A nanobody against a bacterial GNAT family N-acetyltransferase

The binder covers a surface of this bacterial GNAT family N-acetyltransferase where a loop runs into a strand, with other strands and helical residues alongside. Every structure and binding outcome here is computed, and none has been measured.

Target sequence: MWPDKDLSFVQLEEDVDGHHFGLYVGNVLVTVISLFVEDNRAQFRKFATLRQEQGKGYGSKLLEFTLQEAQRRGAVTVWCNARASKVAFYRKFGLQPTDSVFRKAGVDYVILEKALI

Starting nanobody: DVQLVESGGGLVQPGGSLRLSCAASGFTFSDSVLGWFRQAPGKEREFIGAIFVGSGLAFYADSEQGRFTISRDNSKNTLYLQMNSLRPEDTAVYYCAKHVIREFYIGGRRPEYYWGQGTLVTVSS

Here is the predicted structure of the unmutated complex.
Amino acid sequence: MWPDKDLSFVQLEEDVDGHHFGLYVGNVLVTVISLFVEDNRAQFRKFATLRQEQGKGYGSKLLEFTLQEAQRRGAVTVWCNARASKVAFYRKFGLQPTDSVFRKAGVDYVILEKALI
Amino acid sequence: DVQLVESGGGLVQPGGSLRLSCAASGFTFSDSVLGWFRQAPGKEREFIGAIFVGSGLAFYADSEQGRFTISRDNSKNTLYLQMNSLRPEDTAVYYCAKHVIREFYIGGRRPEYYWGQGTLVTVSS
Repeated sequence: MWPDKDLSFVQLEEDVDGHHFGLYVGNVLVTVISLFVEDNRAQFRKFATLRQEQGKGYGSKLLEFTLQEAQRRGAVTVWCNARASKVAFYRKFGLQPTDSVFRKAGVDYVILEKALI
Repeated sequence: DVQLVESGGGLVQPGGSLRLSCAASGFTFSDSVLGWFRQAPGKEREFIGAIFVGSGLAFYADSEQGRFTISRDNSKNTLYLQMNSLRPEDTAVYYCAKHVIREFYIGGRRPEYYWGQGTLVTVSS
């Protein structure tokens, strides 16, 4: 959907805590995500798109990239803490709600999982 | 004491519809997360879905195929499960459940619940 845009997927940093990816449109970093792989499970966190760039599919592209990276790195399951209001978005990528919920700072979350492979 | 009392189960023909109710007491209904589970004969208890009672946002397990709808009535402290297009494989005891909500939950831990007694749904000709 973006044939006329200069898109690049960049690993911004790797440290003891994880792999931090970004998606650039030209010289602008528009979406970020952090991926943590431990044994055969991966978690992503800190998934955010610049407010003025939301709704353009950039988040979706970086999330798909991140899920592929998790699989390439040996994970058979990926999971995340999703705001209750965002569950429908994540389901489009095969992340399915579990029965696990929690509340943090007044915001409701559901744990979502996807089997990789 | 948390109490959850399911009702509305019974015999229904294939293709039929049924609405289950769960009367809740002993906790602040609007702050809760309530859900539905079922257990067919010889099978493990299966998660159907849940609702954040305050916001009214519902979510459903991957195995759910769009035939069931979870709702609530805050004025009656009642949770509902609307089941449509019922099939013989939907025969099960249906349970209402209240999540024990924690401030933070890390994956791999099973959530804790308060359970109702269950109501039997039989789908048969």

Numbering runs sequentially along each chain, without an antibody scheme. The binder's V33, F52, F59 and H99 gather around target V101, while CDR3 follows the target from D99 to R103. Each candidate is built on the current lead, initially the starting design, and compared with it.

Candidate 1. I101V shortens a CDR3 side chain that rests against target R103. Following this swap, the binder is predicted to bind about as strongly as before, and the lead stays. Valine keeps the contact, so the extra methyl group appears dispensable.

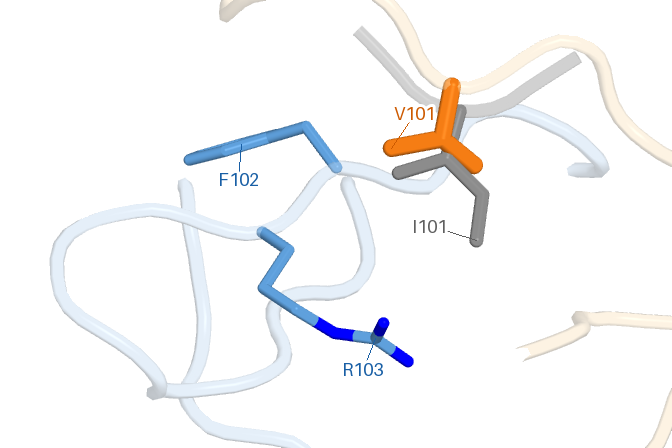
I101V beside target F102 and R103, with the old side chain gray, the new one orange and target residues blue. Here and below, any dashes link polar atoms that lie close in one sampled model; the text counts only contacts that most of the models share.

Candidate 2. F52Y, Y105I and I106M come together. Binder F52 lies against target A84, V101 and D108, and binder Y105 against target S100, F102 and I111; binder I106 has no consistent partner. The swaps seem to diminish predicted affinity. No reliable placement emerges, and their effects cannot be separated.

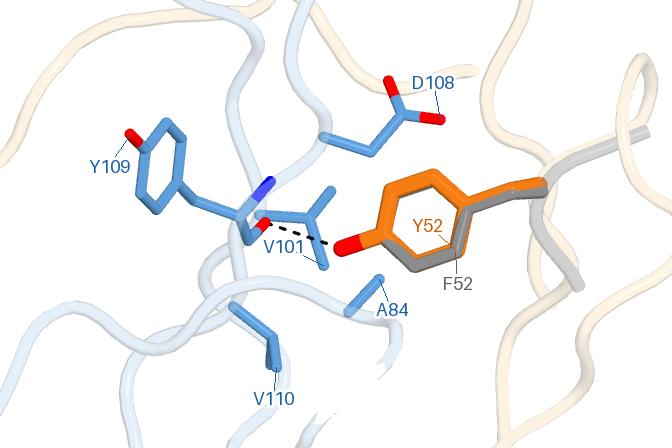
F52Y with target A84, V101, D108, Y109 and V110.

Candidate 3. F52Y now accompanies R102Y and F104Y. Binder R102 pairs backbone to backbone with target R103, and binder F104 grazes target F102. With these swaps, the modelled hold on the target loosens. The binding geometry is uncertain, so the recurring F52Y is only a suspect.

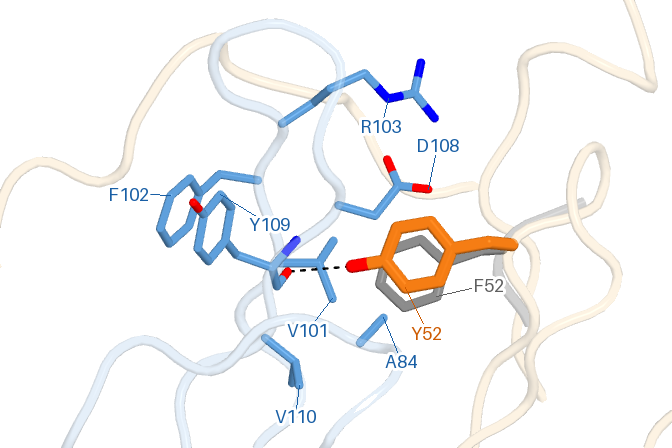
F52Y amid target residues including A84, V101, F102, R103 and D108.

Candidate 4. H99E replaces a CDR3 histidine that hydrogen-bonds to the backbone of target D99 and leans on target V101. Owing to this swap, the predicted complex weakens, and its arrangement becomes unclear. Glutamate probably cannot reproduce that hydrogen bond, and it would bring negative charge close to an aspartate.

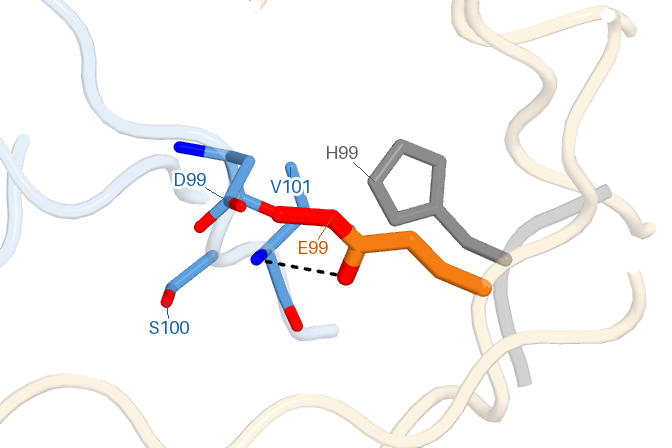
H99E beside target D99, S100 and V101.

Candidate 5. F52N, I101E and Y105R alter side chains whose target partners include V101, R103 and F102, respectively. This form of the binder is expected to grip less tightly. Its contacts cannot be assigned, but making three packing residues polar or charged plausibly removes useful hydrophobic surface.

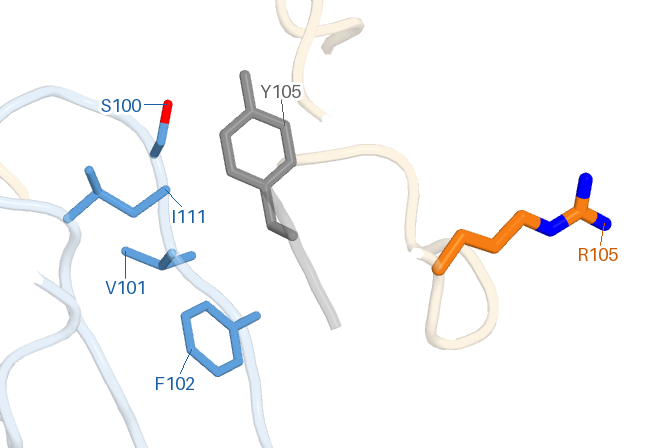
Y105R, with the variant laid onto the earlier design's pose, near target S100, V101, F102 and I111.

Candidate 6. F59Y adds a hydroxyl to the CDR2 ring nestled against target P97, V101 and V110. Following this swap, the binder is predicted to bind more weakly. It finds no dependable position, perhaps because these nonpolar side chains offer a hydroxyl neither room nor a hydrogen bond.

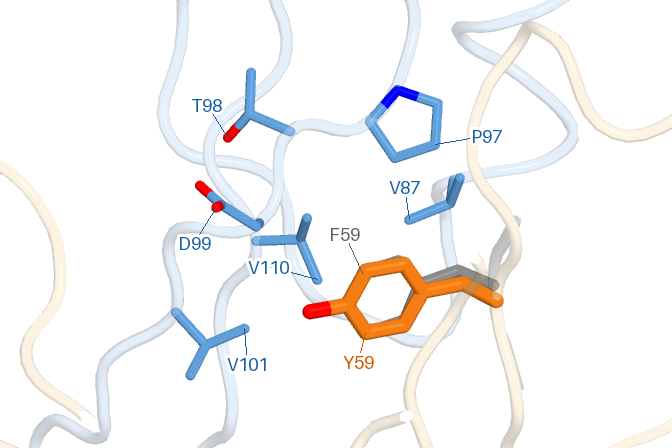
F59Y among target V87, P97, T98, D99, V101 and V110.

Candidate 7. L57I changes a CDR2 residue resting on the target's helical A84 and S85. The swap seems to enhance predicted affinity, and this becomes the current lead. Isoleucine touches the same residues, so the contacts do not explain the gain. Branching nearer the backbone may steady the local conformation.

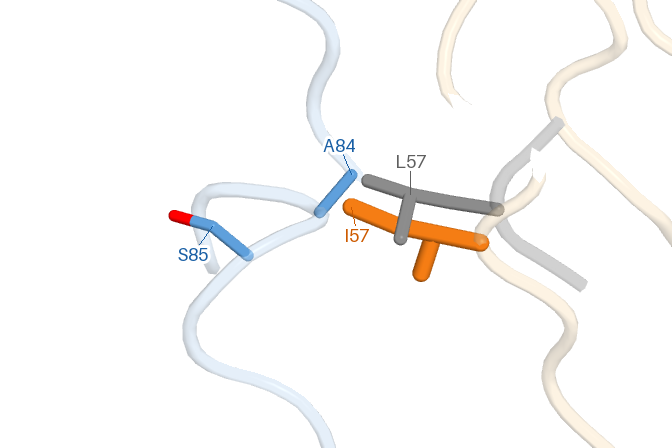
L57I against target A84 and S85.

Candidate 8. Y105R replaces the CDR3 tyrosine, which in the current lead lies against target F102. With this swap, the computed hold loosens. The model does not settle on a bound arrangement; a flexible, charged arginine is probably a poor substitute for one ring packing against another.

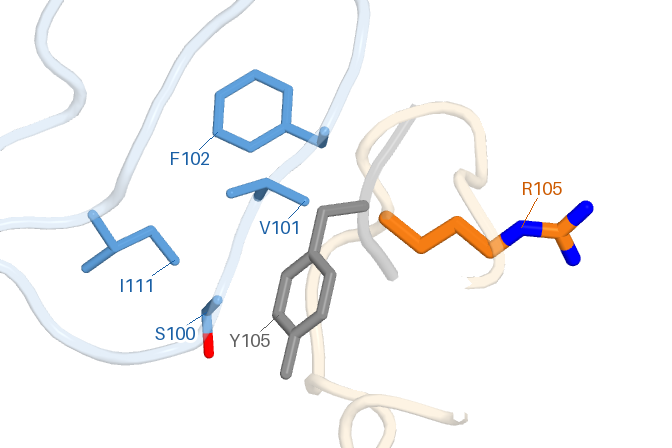
Y105R near target S100, V101, F102 and I111.

Candidate 9. F52Y comes alone, at the CDR2 ring touching target A84, V101 and D108. Owing to this swap, the predicted complex weakens sharply. No trustworthy contacts can be read, but the site may be too snug for an added hydroxyl. That could also have contributed in candidates 2 and 3.

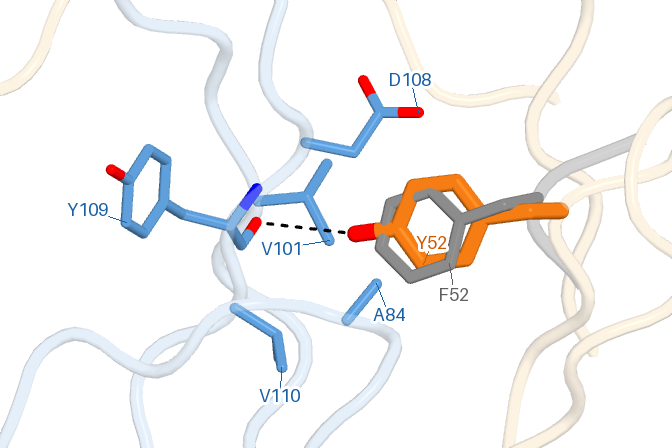
F52Y beside target A84, V101, D108, Y109 and V110.

Candidate 10. I57L restores leucine beside target A84 and S85, while I101A and R102I alter residues that meet target R103 through packing and backbone pairing, respectively. This form is predicted to grip far less tightly, and its placement is uncertain. Undoing candidate 7 probably costs something, though the share of each CDR3 swap is unknown.

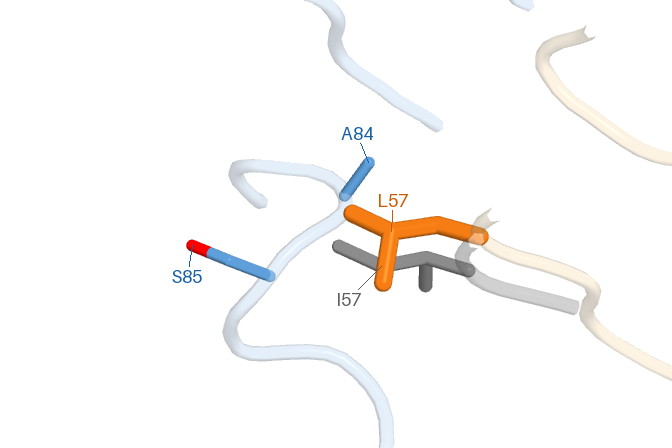
I57L next to target A84 and S85.

Candidate 11. F59L, E103D and F104I are combined. Binder F59 sits on target P97, V101 and V110, binder E103 brushes target R103 and K104, and binder F104 makes no lasting contact. Following these swaps, predicted binding is weaker. There is no reliable structure to inspect; losing the well-packed ring at 59 is a plausible but unisolated cause.

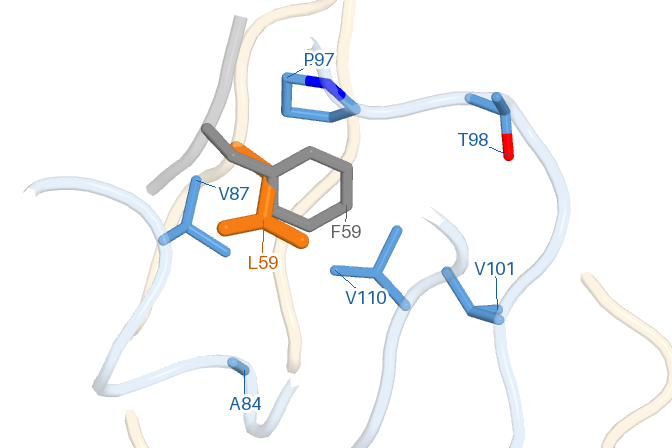
F59L among target A84, V87, P97, T98, V101 and V110.

Candidate 12. Y113H replaces a CDR3 tyrosine that lies against target D99 and hydrogen-bonds to both its backbone and its side chain. The swap seems to enhance predicted affinity greatly, and it joins L57I in the current lead. Histidine only skims target D99, and binder I57 loses contact with target S85, so the contacts do not account for the gain. A smaller ring might let the surrounding interface seat more comfortably.

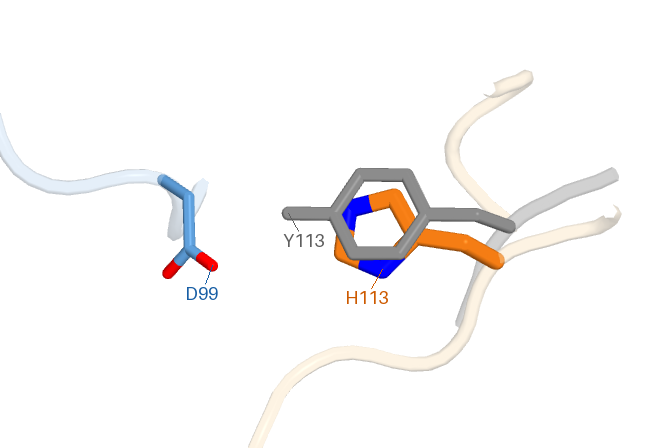
Y113H beside target D99.

Candidate 13. F104N, Y105R and P111L all fall in CDR3. Binder F104 grazes target F102, binder Y105 rests on that same ring, and binder P111 lies against target D99 and S100. With these swaps, the modelled hold loosens greatly, leaving no well-defined complex. Y105R was already unfavorable alone, and removing proline may also relax the loop.

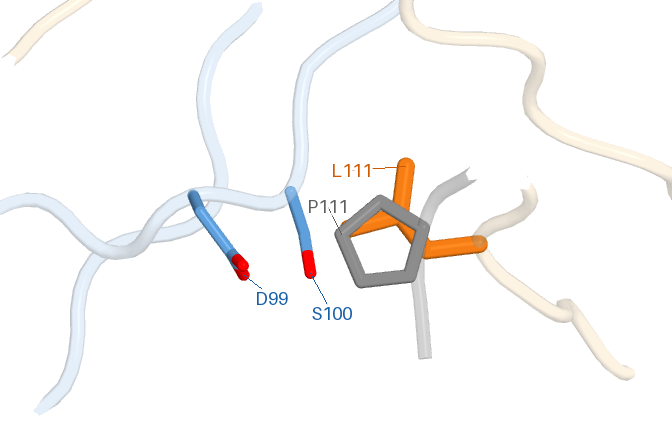
P111L against target D99 and S100.

Candidate 14. D31E lengthens a CDR1 residue whose backbone hydrogen-bonds to target R103. After this swap, the predicted complex stays about as stable as before, and the lead is unchanged. The bond survives, as is reasonable for a main-chain interaction, although binder F52 loses its contact with target V110.

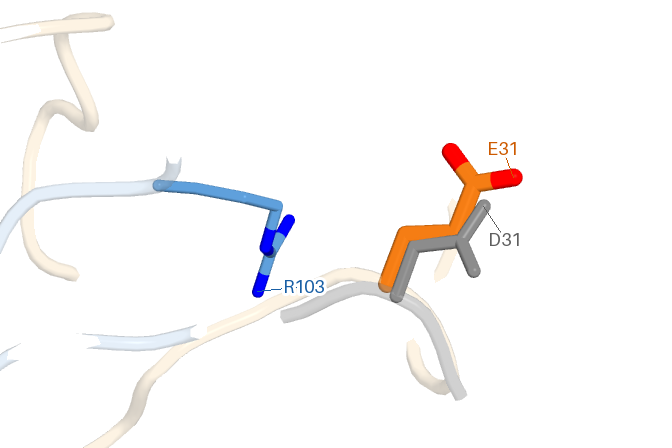
D31E near target R103.

Candidate 15. R102S shortens the CDR3 residue whose backbone pairs with that of target R103. This form is expected to grip less tightly. Serine merely brushes target V101, F102 and R103, and the pairing disappears. Binder F52 also parts from target V110, and binder P111 from target S100. The arginine side chain may therefore help position the loop, even though the bond uses its backbone.

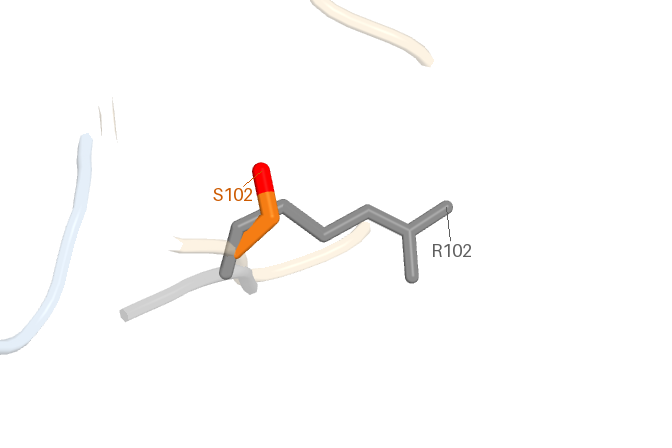
R102S, with no target residue close enough to be drawn.

Candidate 16. I101V, E103D and F104R are made together. Binder I101 rests on target F102 and R103, binder E103 skims target R103 and K104, and binder F104 grazes target F102. Following these swaps, the binder is predicted to bind more strongly, and all three enter the current lead. Valine keeps the packing, aspartate adds a glancing contact with target F102, and arginine stays peripheral. Such small differences neither explain the gain nor single out a swap.

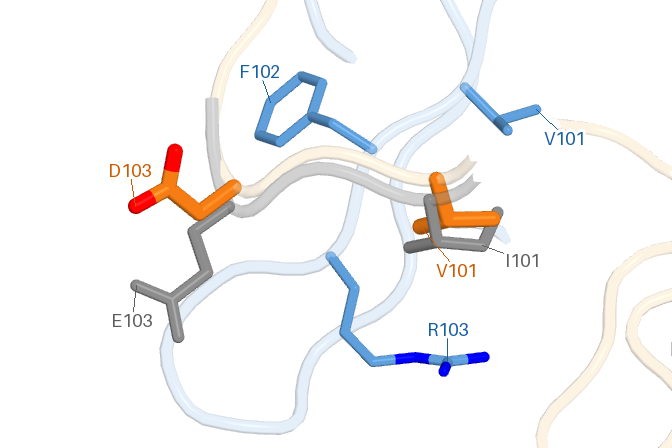
I101V and E103D beside target V101, F102 and R103.

Candidate 17. I57P changes the CDR2 residue now resting on target A84. Owing to this swap, the computed complex weakens severely, and the lead stays. No convincing bound position remains. Proline restricts the backbone and removes its amide hydrogen, which may distort CDR2 in a way that leucine and isoleucine do not.

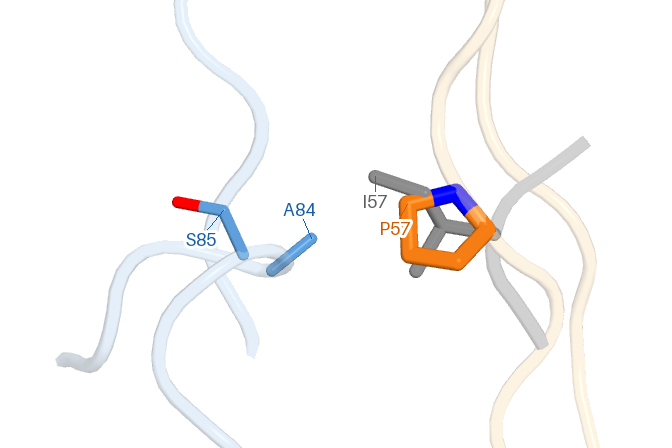
I57P next to target A84 and S85.

The best design overall is candidate 16, which carries L57I, I101V, E103D, F104R and Y113H. It has a confidently modelled interface and is predicted to bind far better than the start.

Final nanobody: DVQLVESGGGLVQPGGSLRLSCAASGFTFSDSVLGWFRQAPGKEREFIGAIFVGSGIAFYADSEQGRFTISRDNSKNTLYLQMNSLRPEDTAVYYCAKHVVRDRYIGGRRPEHYWGQGTLVTVSS

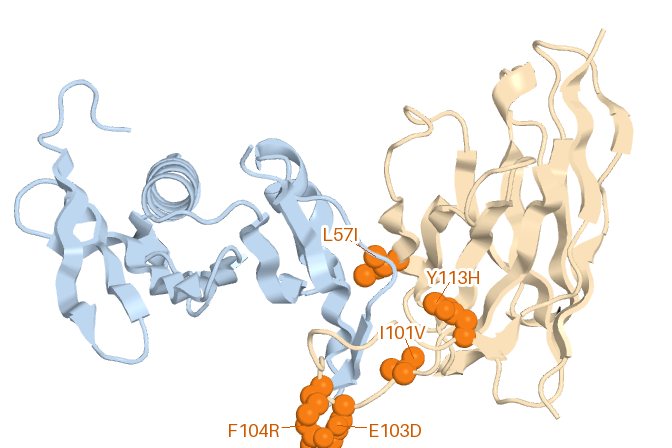
The whole final complex, with the target pale blue, the binder pale orange and side chains that differ from the start as orange spheres.

The predictions favor a binder that surrounds target V101 with close, largely nonpolar packing. That means phenylalanine at binder positions 52 and 59, with histidine at 99 also bonding to the backbone of target D99. Isoleucine is preferred at binder 57, against target A84. The binder's framework contributes too, though it is not varied here: F37 and F47 meet target D99, while the Y60 backbone and a D62 salt bridge engage target R91.

In the binder's CDR3, the models favor arginine at 102 to preserve backbone pairing with target R103, tyrosine at 105 against target F102, and histidine over tyrosine at 113. Proline at 111 is worth retaining, though it is never changed alone. There is more latitude at binder 31, which takes either acid, at 101, which takes isoleucine or valine, and apparently at the peripheral 103 and 104. The binder changes that the predictions disfavor are hydroxyls on the rings at 52 and 59, glutamate at 99, serine at 102, arginine at 105 and proline at 57.